# Editing a nanobody against a Vibrio DUF4116 protein

## The target and its site

The target is a DUF4116 domain-containing protein from Vibrio, and the chain used here may be one domain of it.

Target sequence: MYRILPKCLLNQWHYEKLIKLNGVFLKWIPQEMKNYDLCFDALSSDGTLLKYVPNELIDKPMCYEALCRNNNARACVPDSLWDAHCERIIAKKLNGYHCSYI

The binder is a nanobody of 119 residues, numbered sequentially along the chain.

Starting binder sequence: QVQLVESGGGLVQAGGSLRLSCAASGYTFSINNVGWYRQAPGKERELVAGIIINRGFTYYADSVKGRFTISRDNAKNTVYLQMNSLKPEDTAVYYCAARLRGSNSLDYWGQGTQVTVSS

This is the structural model for those sequences.
């Protein structure tokens, strides 16, 4: 007996492929299908995609990745997660240094 | 499905060093984040350091940056926290916690290991 495969399994595999091609596809993925790994992978393409991450998934590692990839992500970082490390990331990029994950 | 066991805690004098280990067992290939957290008496559990394994991405609380280093031995499924220049305020129970691929939260926690820094 053939049935329609579970859409969440098919959609997850397709969403992972889309994000690997271009993180901008995050804005087209249904909110309930956005998981932590998918969102983090999208930020590696462009840090300003943080604005499409569900607020409950946003944590400090995501904010640091987003700022390292694009200083303009500053506008998307929740105030409660802004800390001295965020400031150091911004300062390094303004002074022409490469972002480090430390 | 996943078990985490911390070790390496103990009593140390201020300025000293300890290395904590978080050994993972069970379905460990799915672990994608490992974090170290600590809880002092009467305080809330707080982030100390973490690693996103598939990215090699590490992060630290401001209070420990420059003194603590997180690292991983993939062959042993073990994450380490090297703690240098220890201070009395580092005294706490230290926990490791893990998030699996596809999960949105830290679902697995160890039992904790006590670190006590005397002046």
């Amino acid at each position: 007996m053939y049935r329609i495969l579970p859409k969440c399994l098919l959609n997850q595999w397709h969403y992972e492929k889309l994000i690997k091609l271009n993180g901008v596809f995050l804005k087209w993925i249904p909110q309930e299908m956005k998981n932590y790994d998918l969102c983090f992978d999208a930020l590696s393409s462009d840090g300003t995609l943080l604005k499409y991450v569900p607020n409950e998934l946003i944590d400090k590692p995501m904010c640091y990745e987003a700022l390292c990839r694009n200083n303009n992500a500053r506008a998307c970082v929740p105030d409660s997660l802004w800390d001295a490390h965020c400031e150091r990331i911004i300062a390094k990029k303004l002074n022409g240094y490469h972002c480090s994950y430390i | 499905q996943v078990q985490l066991v911390e070790s390496g805690g103990g009593l140390v004098q201020a300025g000293g060093s300890l290395r904590l280990s978080c050994a993972a067992s069970g379905y460990t290939f799915s672990i994608n984040n490992v974090g170290w957290y600590r809880q002092a008496p009467g305080k809330e559990r707080e982030l100390v350091a973490g690693i996103i394994i598939n990215r090699g991405f590490t992060y630290y609380a401001d209070s420990v940056k420059g003194r603590f280093t997180i690292s991983r031995d993939n062959a042993k499924n073990t994450v380490y926290l090297q703690m240098n220049s220890l201070k009395p305020e580092d005294t706490a129970v230290y926990y490791c916690a893990a998030r699996l691929r596809g999960s949105n939260s830290l679902d697995y926690w160890g039992q904790g290991t006590q670190v006590t820094v005397s002046s």

The site considered here is mostly helical. Tyr36, Asp37, Phe40 and Asp41 lie on helices, as do Leu57, Lys60, Pro61, Tyr64, Ala84, His85 and Arg88. Asn35, Asp59, Asp83, Tyr101 and Ile102 sit in loops. The surface therefore offers aromatic and aliphatic patches beside acidic groups, with some basic residues nearby.

Structures and outcomes alike are computed, not measured: each effect on binding is inferred from how a structure prediction model rated the modelled interface. For the starting binder, the model settles on no reliable placement, so its contacts cannot be described. Each variant below is built on the running best, the most favorable design found up to that point.

## T58V and R99N

Scored T58V with R99N. Verdict: a predicted loss. Position 58 is in CDR2 and position 99 in CDR3. Neither the starting binder nor this variant has a dependable modelled pose, so contacts cannot explain the result. R99N does remove a positive charge, which may matter near an acidic site. The starting binder remains the running best.

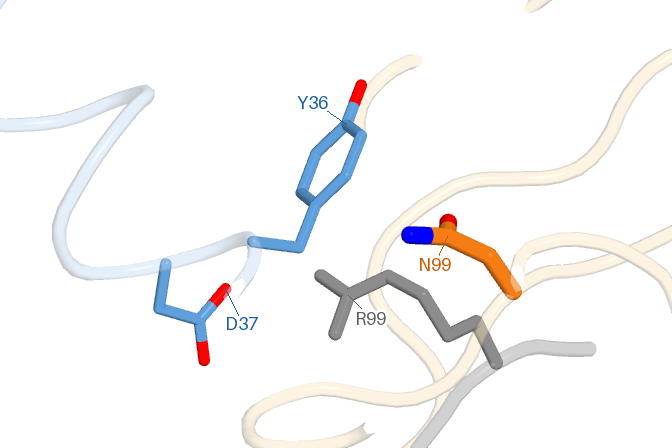
Close-up of R99N, with the old side chain in gray, the new one in orange and target residues Tyr36 and Asp37 in blue. The close-ups each come from a single predicted structure, whose polar contacts are dashed; the text counts only contacts that most of the models share.

## F57I and T58V

Variant F57I with T58V on the binder; predicted affinity increased relative to the running best. Both positions are in CDR2. The model now offers contacts to read: Ile57 packs against target Tyr101, and Val58 lightly touches Tyr101 and Ile102. Two aliphatic side chains plausibly suit this apolar loop, though their separate shares are unknown. Both edits are carried forward.

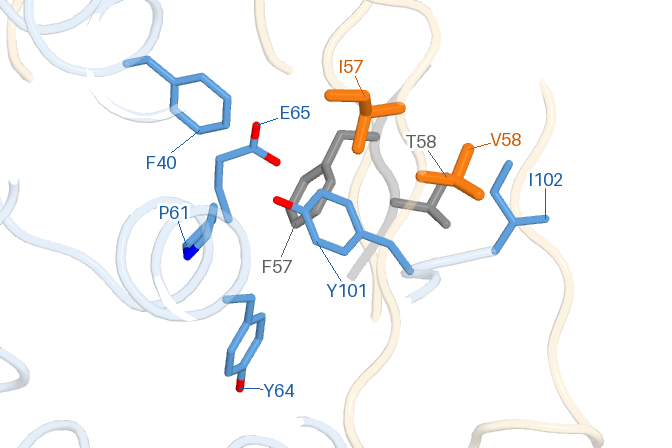
Close-up of F57I and T58V with target residues Phe40, Pro61, Tyr64, Glu65, Tyr101 and Ile102.

## Y59L, R99F and N104G

Y59L, R99F and N104G together are expected to weaken binding greatly. In the running best, Tyr59 of CDR2 packs on target Pro61 and Tyr101. In CDR3, Arg99 packs on Tyr36 and forms a salt bridge with Asp37, while Asn104 packs on Asn35 and Leu57 and hydrogen-bonds to the backbone of Tyr36. The variant has no trustworthy pose. Phe cannot replace the charge of Arg, and Gly has no side chain to replace Asn, but the three effects cannot be separated. The running best stands.

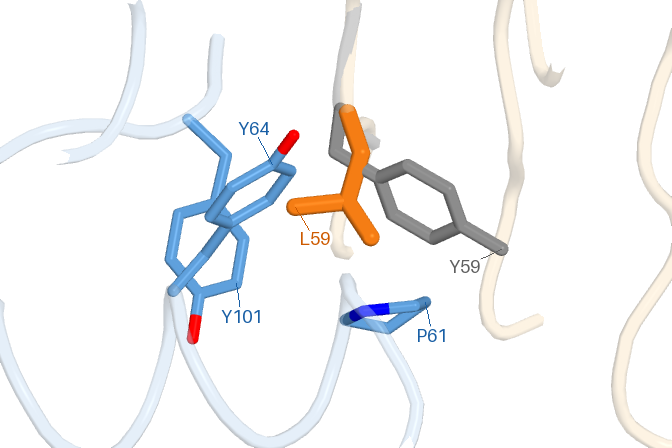
Close-up of Y59L, laid onto the earlier design's pose, with target residues Pro61, Tyr64 and Tyr101.

## R55D and V58L

If we introduce R55D and V58L, what we will see is much looser binding, by prediction. Arg55, in CDR2, packs on target Phe40 and forms a salt bridge with Asp41; Val58 only grazes Tyr101 and Ile102. The model no longer places the variant with confidence. A likely factor is charge reversal, since Asp would face an acidic residue where Arg had paired with it. V58L may also contribute. Neither edit is kept.

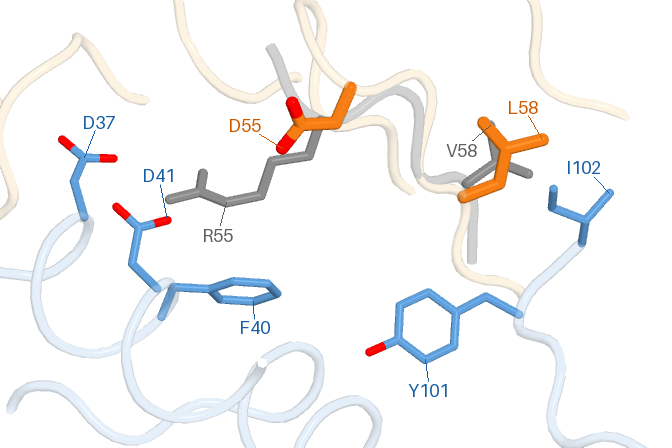
Close-up of R55D and V58L, laid onto the earlier design's pose, with target residues Asp37, Phe40, Asp41, Tyr101 and Ile102.

## V58I and S103D

The predicted outcome of V58I with S103D for engagement of the target is a large loss. Before the edits, Val58 makes light contact with Tyr101 and Ile102, and Ser103 of CDR3 makes light contact with Tyr36. Afterwards the interface is too uncertain to read. S103D adds negative charge to a loop that works close to Asp37, a plausible liability, but V58I is not isolated from it. The running best is unchanged.

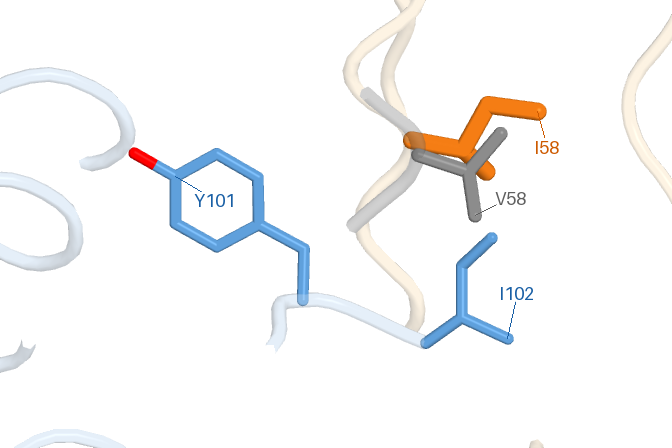
Close-up of V58I with target residues Tyr101 and Ile102.

## N33L and I52W

Predicted affinity after N33L and I52W stands far below that of the running best. Asn33, in CDR1, lightly meets target Tyr36, and Ile52, in CDR2, packs on Phe40. With both replaced, no pose is reliable. Trp is much larger than Ile and may not fit the space beside Phe40, while Leu gives up the polarity of Asn. Which change matters more is unresolved, and both are dropped.

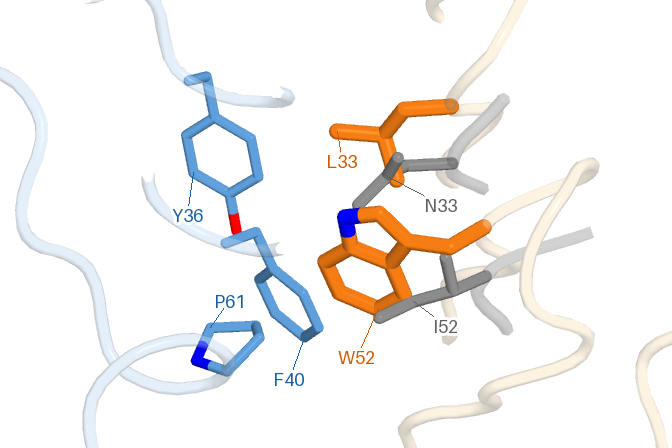
Close-up of N33L and I52W with target residues Tyr36, Phe40 and Pro61.

## I52V and I57Y

Scored I52V with I57Y. Verdict: a predicted loss. Here the pose survives. Val52 still packs on Phe40, as Ile52 did. Position 57 changes more: Ile57 packs on Tyr101, whereas Tyr57 makes only loose contact with Pro61, Glu65, Ser100 and Ile102. The larger, more polar side chain seems to exchange one firm contact for several weak ones, though I52V may add to the loss. The running best keeps Ile at both positions.

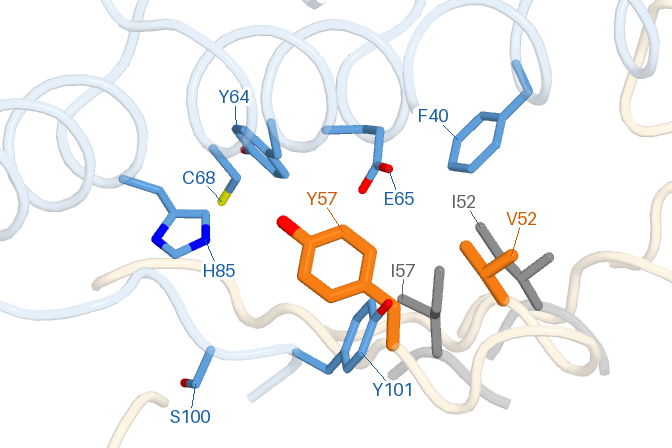
Close-up of I52V and I57Y with target residues Phe40, Tyr64, Glu65, Cys68, His85, Ser100 and Tyr101.

## R55I and R99F

Variant R55I with R99F on the binder; predicted affinity decreased greatly relative to the running best. Arg55 packs on Phe40 and pairs with Asp41; Arg99 packs on Tyr36 and pairs with Asp37. The variant loses a confident pose. Ile and Phe can offer apolar contact but no positive charge, so two acidic target residues would lose their salt-bridge partners. The edits are not carried forward.

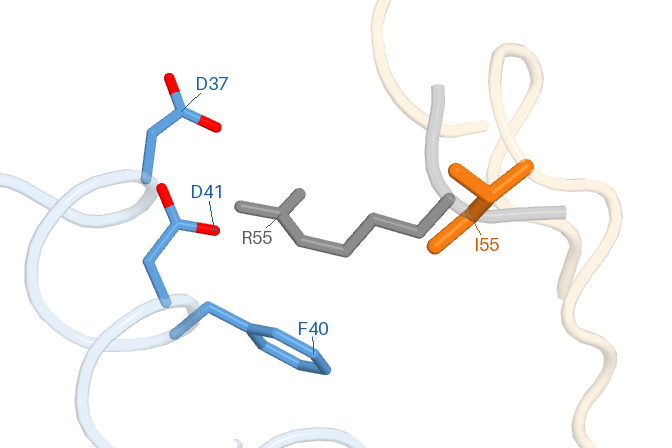
Close-up of R55I, laid onto the earlier design's pose, with target residues Asp37, Phe40 and Asp41.

## N33Q and S105P

N33Q with S105P is expected to improve binding. Asn33 only brushes target Tyr36, while Gln33 packs on it. In CDR3, Ser105 has no steady target contact, while Pro105 packs on Leu57. Elsewhere, Leu47 now packs on Lys60, Ile52 on Pro61, and Arg55 gains a salt bridge with Asp37. Gln's longer side chain and Pro's apolar ring plausibly help, but their contributions are not separated. Both join the running best.

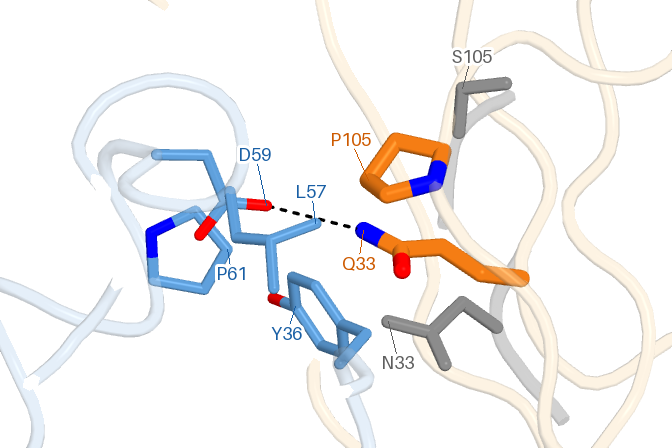
Close-up of N33Q and S105P with target residues Tyr36, Leu57, Asp59 and Pro61.

## N32T, R99W and G102L

If we introduce N32T, R99W and G102L, what we will see is much looser binding, by prediction. Asn32 of CDR1 hydrogen-bonds to target Asp37, Arg99 pairs with the same residue and packs on Tyr36, and Gly102 uses its backbone to hydrogen-bond with Asn35 and Asp37. All three contacts become unreadable. Trp keeps aromatic bulk at position 99 but not the charge, a probable weakness, though no edit is tested alone. The running best holds.

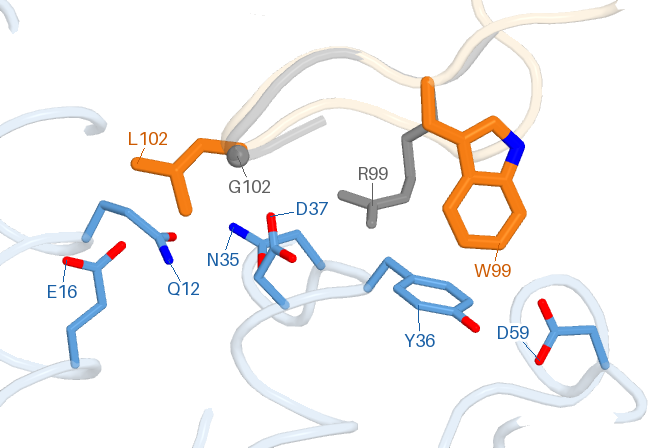
Close-up of R99W and G102L, laid onto the earlier design's pose, with target residues Gln12, Glu16, Asn35, Tyr36, Asp37 and Asp59.

## R55W and R99Y

The predicted outcome of R55W with R99Y for engagement of the target is a large loss. Arg55 forms salt bridges with Asp37 and Asp41, hydrogen-bonds to the backbone of Asp37 and packs on Phe40. Arg99 adds its own salt bridge to Asp37 and packs on Tyr36. The variant has no dependable placement. Aromatic replacements might still stack, but neither supplies the positive charge this acidic patch appears to favor. Both arginines stay.

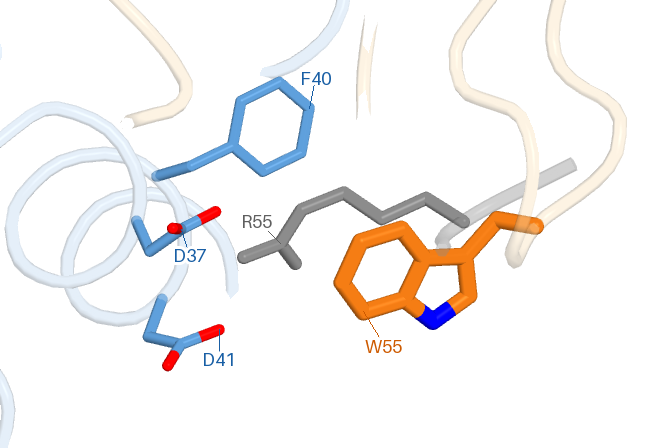
Close-up of R55W, laid onto the earlier design's pose, with target residues Asp37, Phe40 and Asp41.

## R101K, S103A and L106F

Predicted affinity after R101K, S103A and L106F stands above that of the running best. All three positions are in CDR3, yet the contacts hardly move. Lys101 touches target Asp37 as lightly as Arg101 did, with positive charge preserved. Ala103 keeps a slight contact with Tyr36 but loses the one with Asn35, and position 106 has no steady target contact before or after. These contacts do not explain the gain. The three edits are carried forward together.

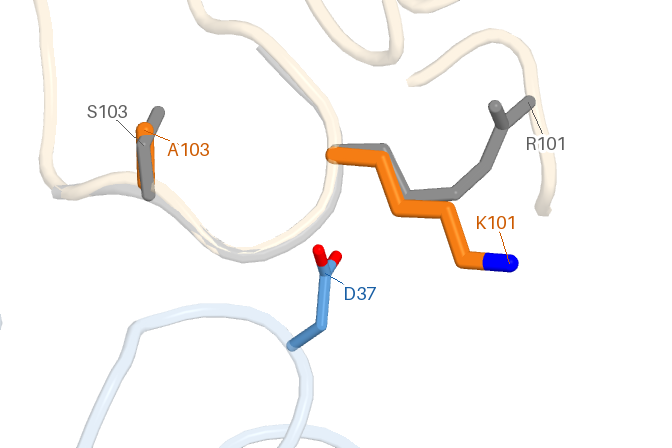
Close-up of R101K and S103A with target residue Asp37.

## Y59F and A103L

Scored Y59F with A103L. Verdict: a large predicted loss. Phe59 still packs on target Pro61, as Tyr59 did, while Leu103 loses the light contact Ala103 had with Tyr36. Elsewhere, Asn54 gains a hydrogen bond to Asp37, but Asp62 loses one to the backbone of Ala84. Y59F removes a polar hydroxyl and A103L adds bulk; either could be harmful, but the contact changes do not clearly account for so large a drop. The running best is retained.

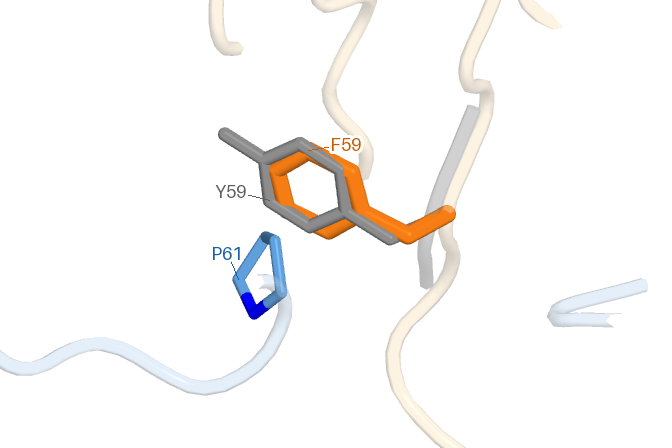
Close-up of Y59F with target residue Pro61.

## F29D and N32D

Variant F29D with N32D on the binder; predicted affinity decreased greatly relative to the running best. Both positions are in CDR1. Phe29 has no steady target contact, while Asn32 hydrogen-bonds to target Asp37. The variant yields no reliable pose. N32D brings negative charge towards an acidic residue, and F29D replaces an apolar aromatic with a charged group, so either may be at fault. Neither is adopted.

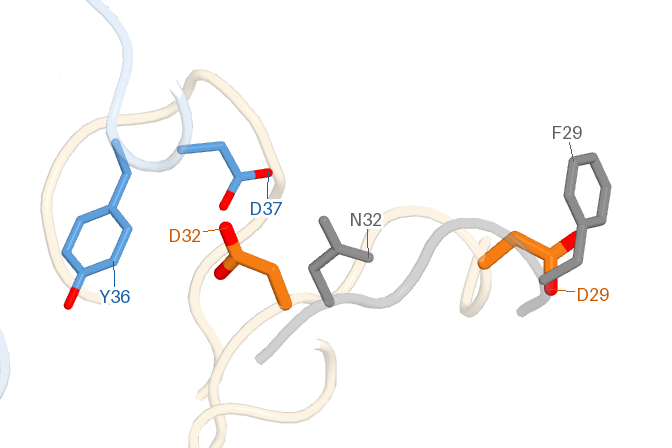
Close-up of F29D and N32D with target residues Tyr36 and Asp37.

## N32D and L100A

N32D with L100A is expected to weaken binding greatly. Asn32 again starts with its hydrogen bond to Asp37; Leu100, in CDR3, has no steady contact with the target. No confident interface remains to compare. Like charges near Asp37 are one possible cause. The loss of Leu100's apolar bulk is another, perhaps acting within the binder, since no direct contact is at stake. The running best is unaltered.

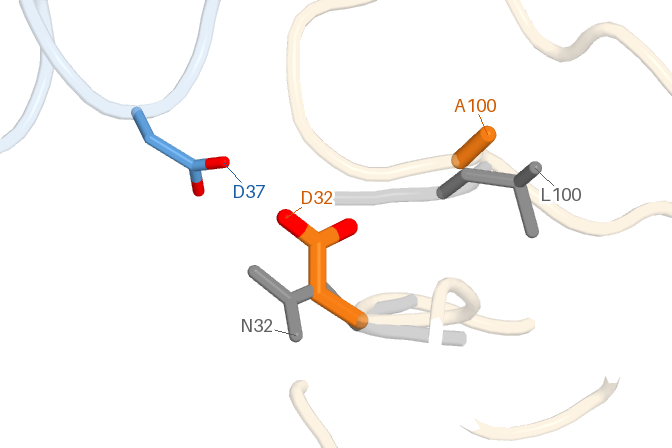
Close-up of N32D, laid onto the earlier design's pose, with target residue Asp37.

## N54L and G102D

If we introduce N54L and G102D, what we will see is much looser binding, by prediction. Asn54 of CDR2 slightly touches target Asp37, and Gly102 makes backbone hydrogen bonds to Asn35 and Asp37. The variant's pose is not trustworthy. Asp at 102 would put negative charge where the loop meets Asp37, a plausible penalty, while Leu at 54 trades polarity for apolar bulk. The pair is rejected without showing which edit costs more.

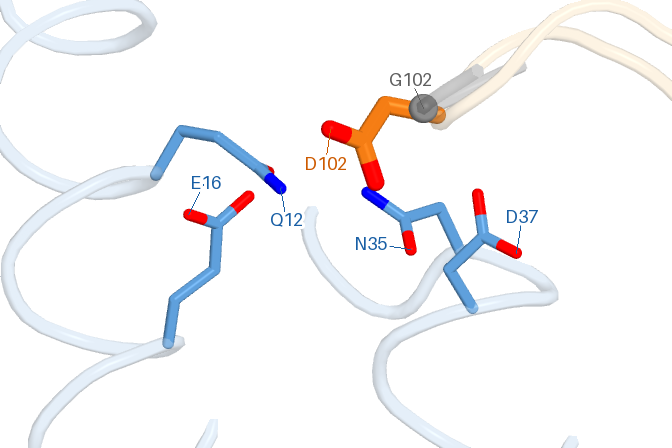
Close-up of G102D, laid onto the earlier design's pose, with target residues Gln12, Glu16, Asn35 and Asp37.

## N32M and R55V

The predicted outcome of N32M with R55V for engagement of the target is a large loss. Asn32 hydrogen-bonds to Asp37. Arg55 forms salt bridges with Asp37 and Asp41, hydrogen-bonds to the backbone of Asp37 and packs on Phe40. The model gives no firm placement after the change. Met and Val are both apolar and cannot replace this polar and charged pairing, which probably contributes. The running best keeps Asn32 and Arg55.

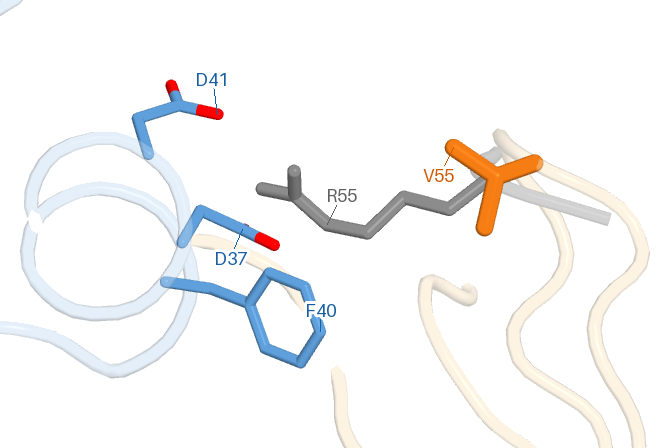
Close-up of R55V, laid onto the earlier design's pose, with target residues Asp37, Phe40 and Asp41.

## F29D, N32D and V58D

Predicted affinity after F29D, N32D and V58D stands far below that of the running best. Phe29 lacks a steady target contact, Asn32 hydrogen-bonds to Asp37, and Val58 packs on Ile102. None of the replacements can be placed reliably. Putting a charged Asp where Val met an aliphatic residue is a poor match in polarity, but the other two acidic edits confound the result. Nothing is carried forward.

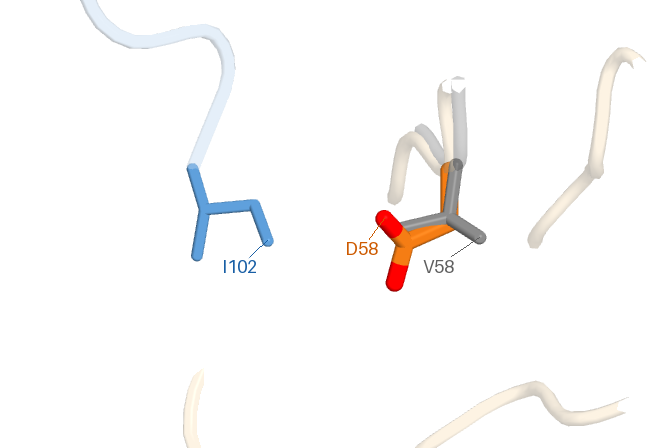
Close-up of V58D with target residue Ile102.

## N32D and N54S

Scored N32D with N54S. Verdict: a predicted gain. The contacts alone would not suggest it. Asp32 gives up the hydrogen bond of Asn32 and sits near Asp37 with like charge, while Ser54 loses the slight touch Asn54 had on that residue. Ile52 no longer packs on Phe40, and Arg55 loses its hydrogen bond to the backbone of Asp37. The listed contacts leave the improvement unexplained, and the two edits are not separated. Both enter the running best.

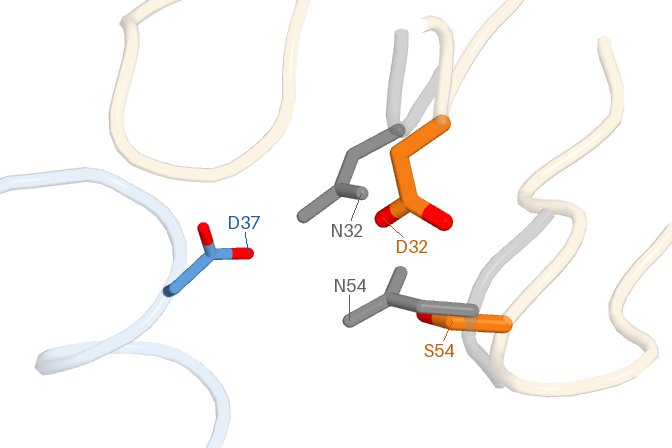
Close-up of N32D and N54S with target residue Asp37.

## The overall best design

The overall best is this N32D and N54S variant, which also carries N33Q, F57I, T58V, R101K, S103A, S105P and L106F. It is predicted to be far better than the starting binder, and its modelled interface is confident. Whether it really binds is unknown.

Final binder sequence: QVQLVESGGGLVQAGGSLRLSCAASGYTFSIDQVGWYRQAPGKERELVAGIIISRGIVYYADSVKGRFTISRDNAKNTVYLQMNSLKPEDTAVYYCAARLKGANPFDYWGQGTQVTVSS

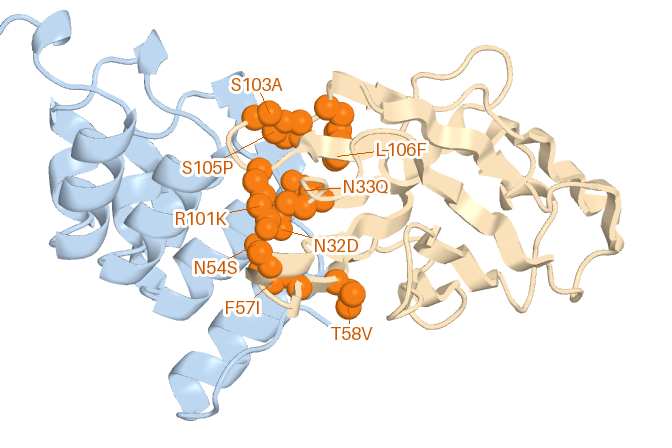
The whole final complex, with the target in pale blue, the binder in pale orange and the side chains that differ from the start as orange spheres.

## What this target wants from a binder

The predictions favor positive charge facing the acidic helix. In the final model, Arg55 pairs with Asp41 and packs on Phe40, while Arg99 pairs with Asp37 and packs on Tyr36. Asp, Ile, Trp and Val at 55, and Asn, Phe, Trp and Tyr at 99, all appear in losing variants. Each came with other edits, so the case for both arginines is consistent rather than proven.

Around Tyr101 and Ile102, compact aliphatic side chains fare best: Ile57 packs on Phe40 and Tyr101, and Val58 on Ile102. Tyr at 57, and Leu, Ile or Asp at 58, fall in losing combinations. Ile52 packs on Tyr36 and Pro61; Trp and Val there also accompany losses. Tyr59 packs on Pro61, and neither Leu nor Phe replaces it successfully in the sets tried.

In CDR3, Gly102 offers backbone hydrogen bonds to Asn35 and Asp37, and variants with Leu or Asp there lose. Asn104 packs on Asn35 and Leu57 and hydrogen-bonds to the backbone of Tyr36; its only replacement, Gly, came in a losing triple. Pro105 packs on Tyr36 in the final model. Small Ala103 is favored over the bulkier Leu or charged Asp, with the same doubt about partner edits.

The framework helps too. Leu47 packs on Lys60, Asp62 hydrogen-bonds to the backbone of Ala84, and Lys65 hydrogen-bonds to His85 and to the backbone of Ile102. None of these three was varied, so their importance is inferred from contacts alone.

Extra negative charge near Asp37 is generally a risk, but not a strict prohibition: N32D loses alongside F29D or L100A, yet belongs to the final design with N54S. The predictions thus favor keeping the two arginines, the small apolar CDR2 contacts and Gly102, and testing N32D and the other paired edits singly before trusting any one of them.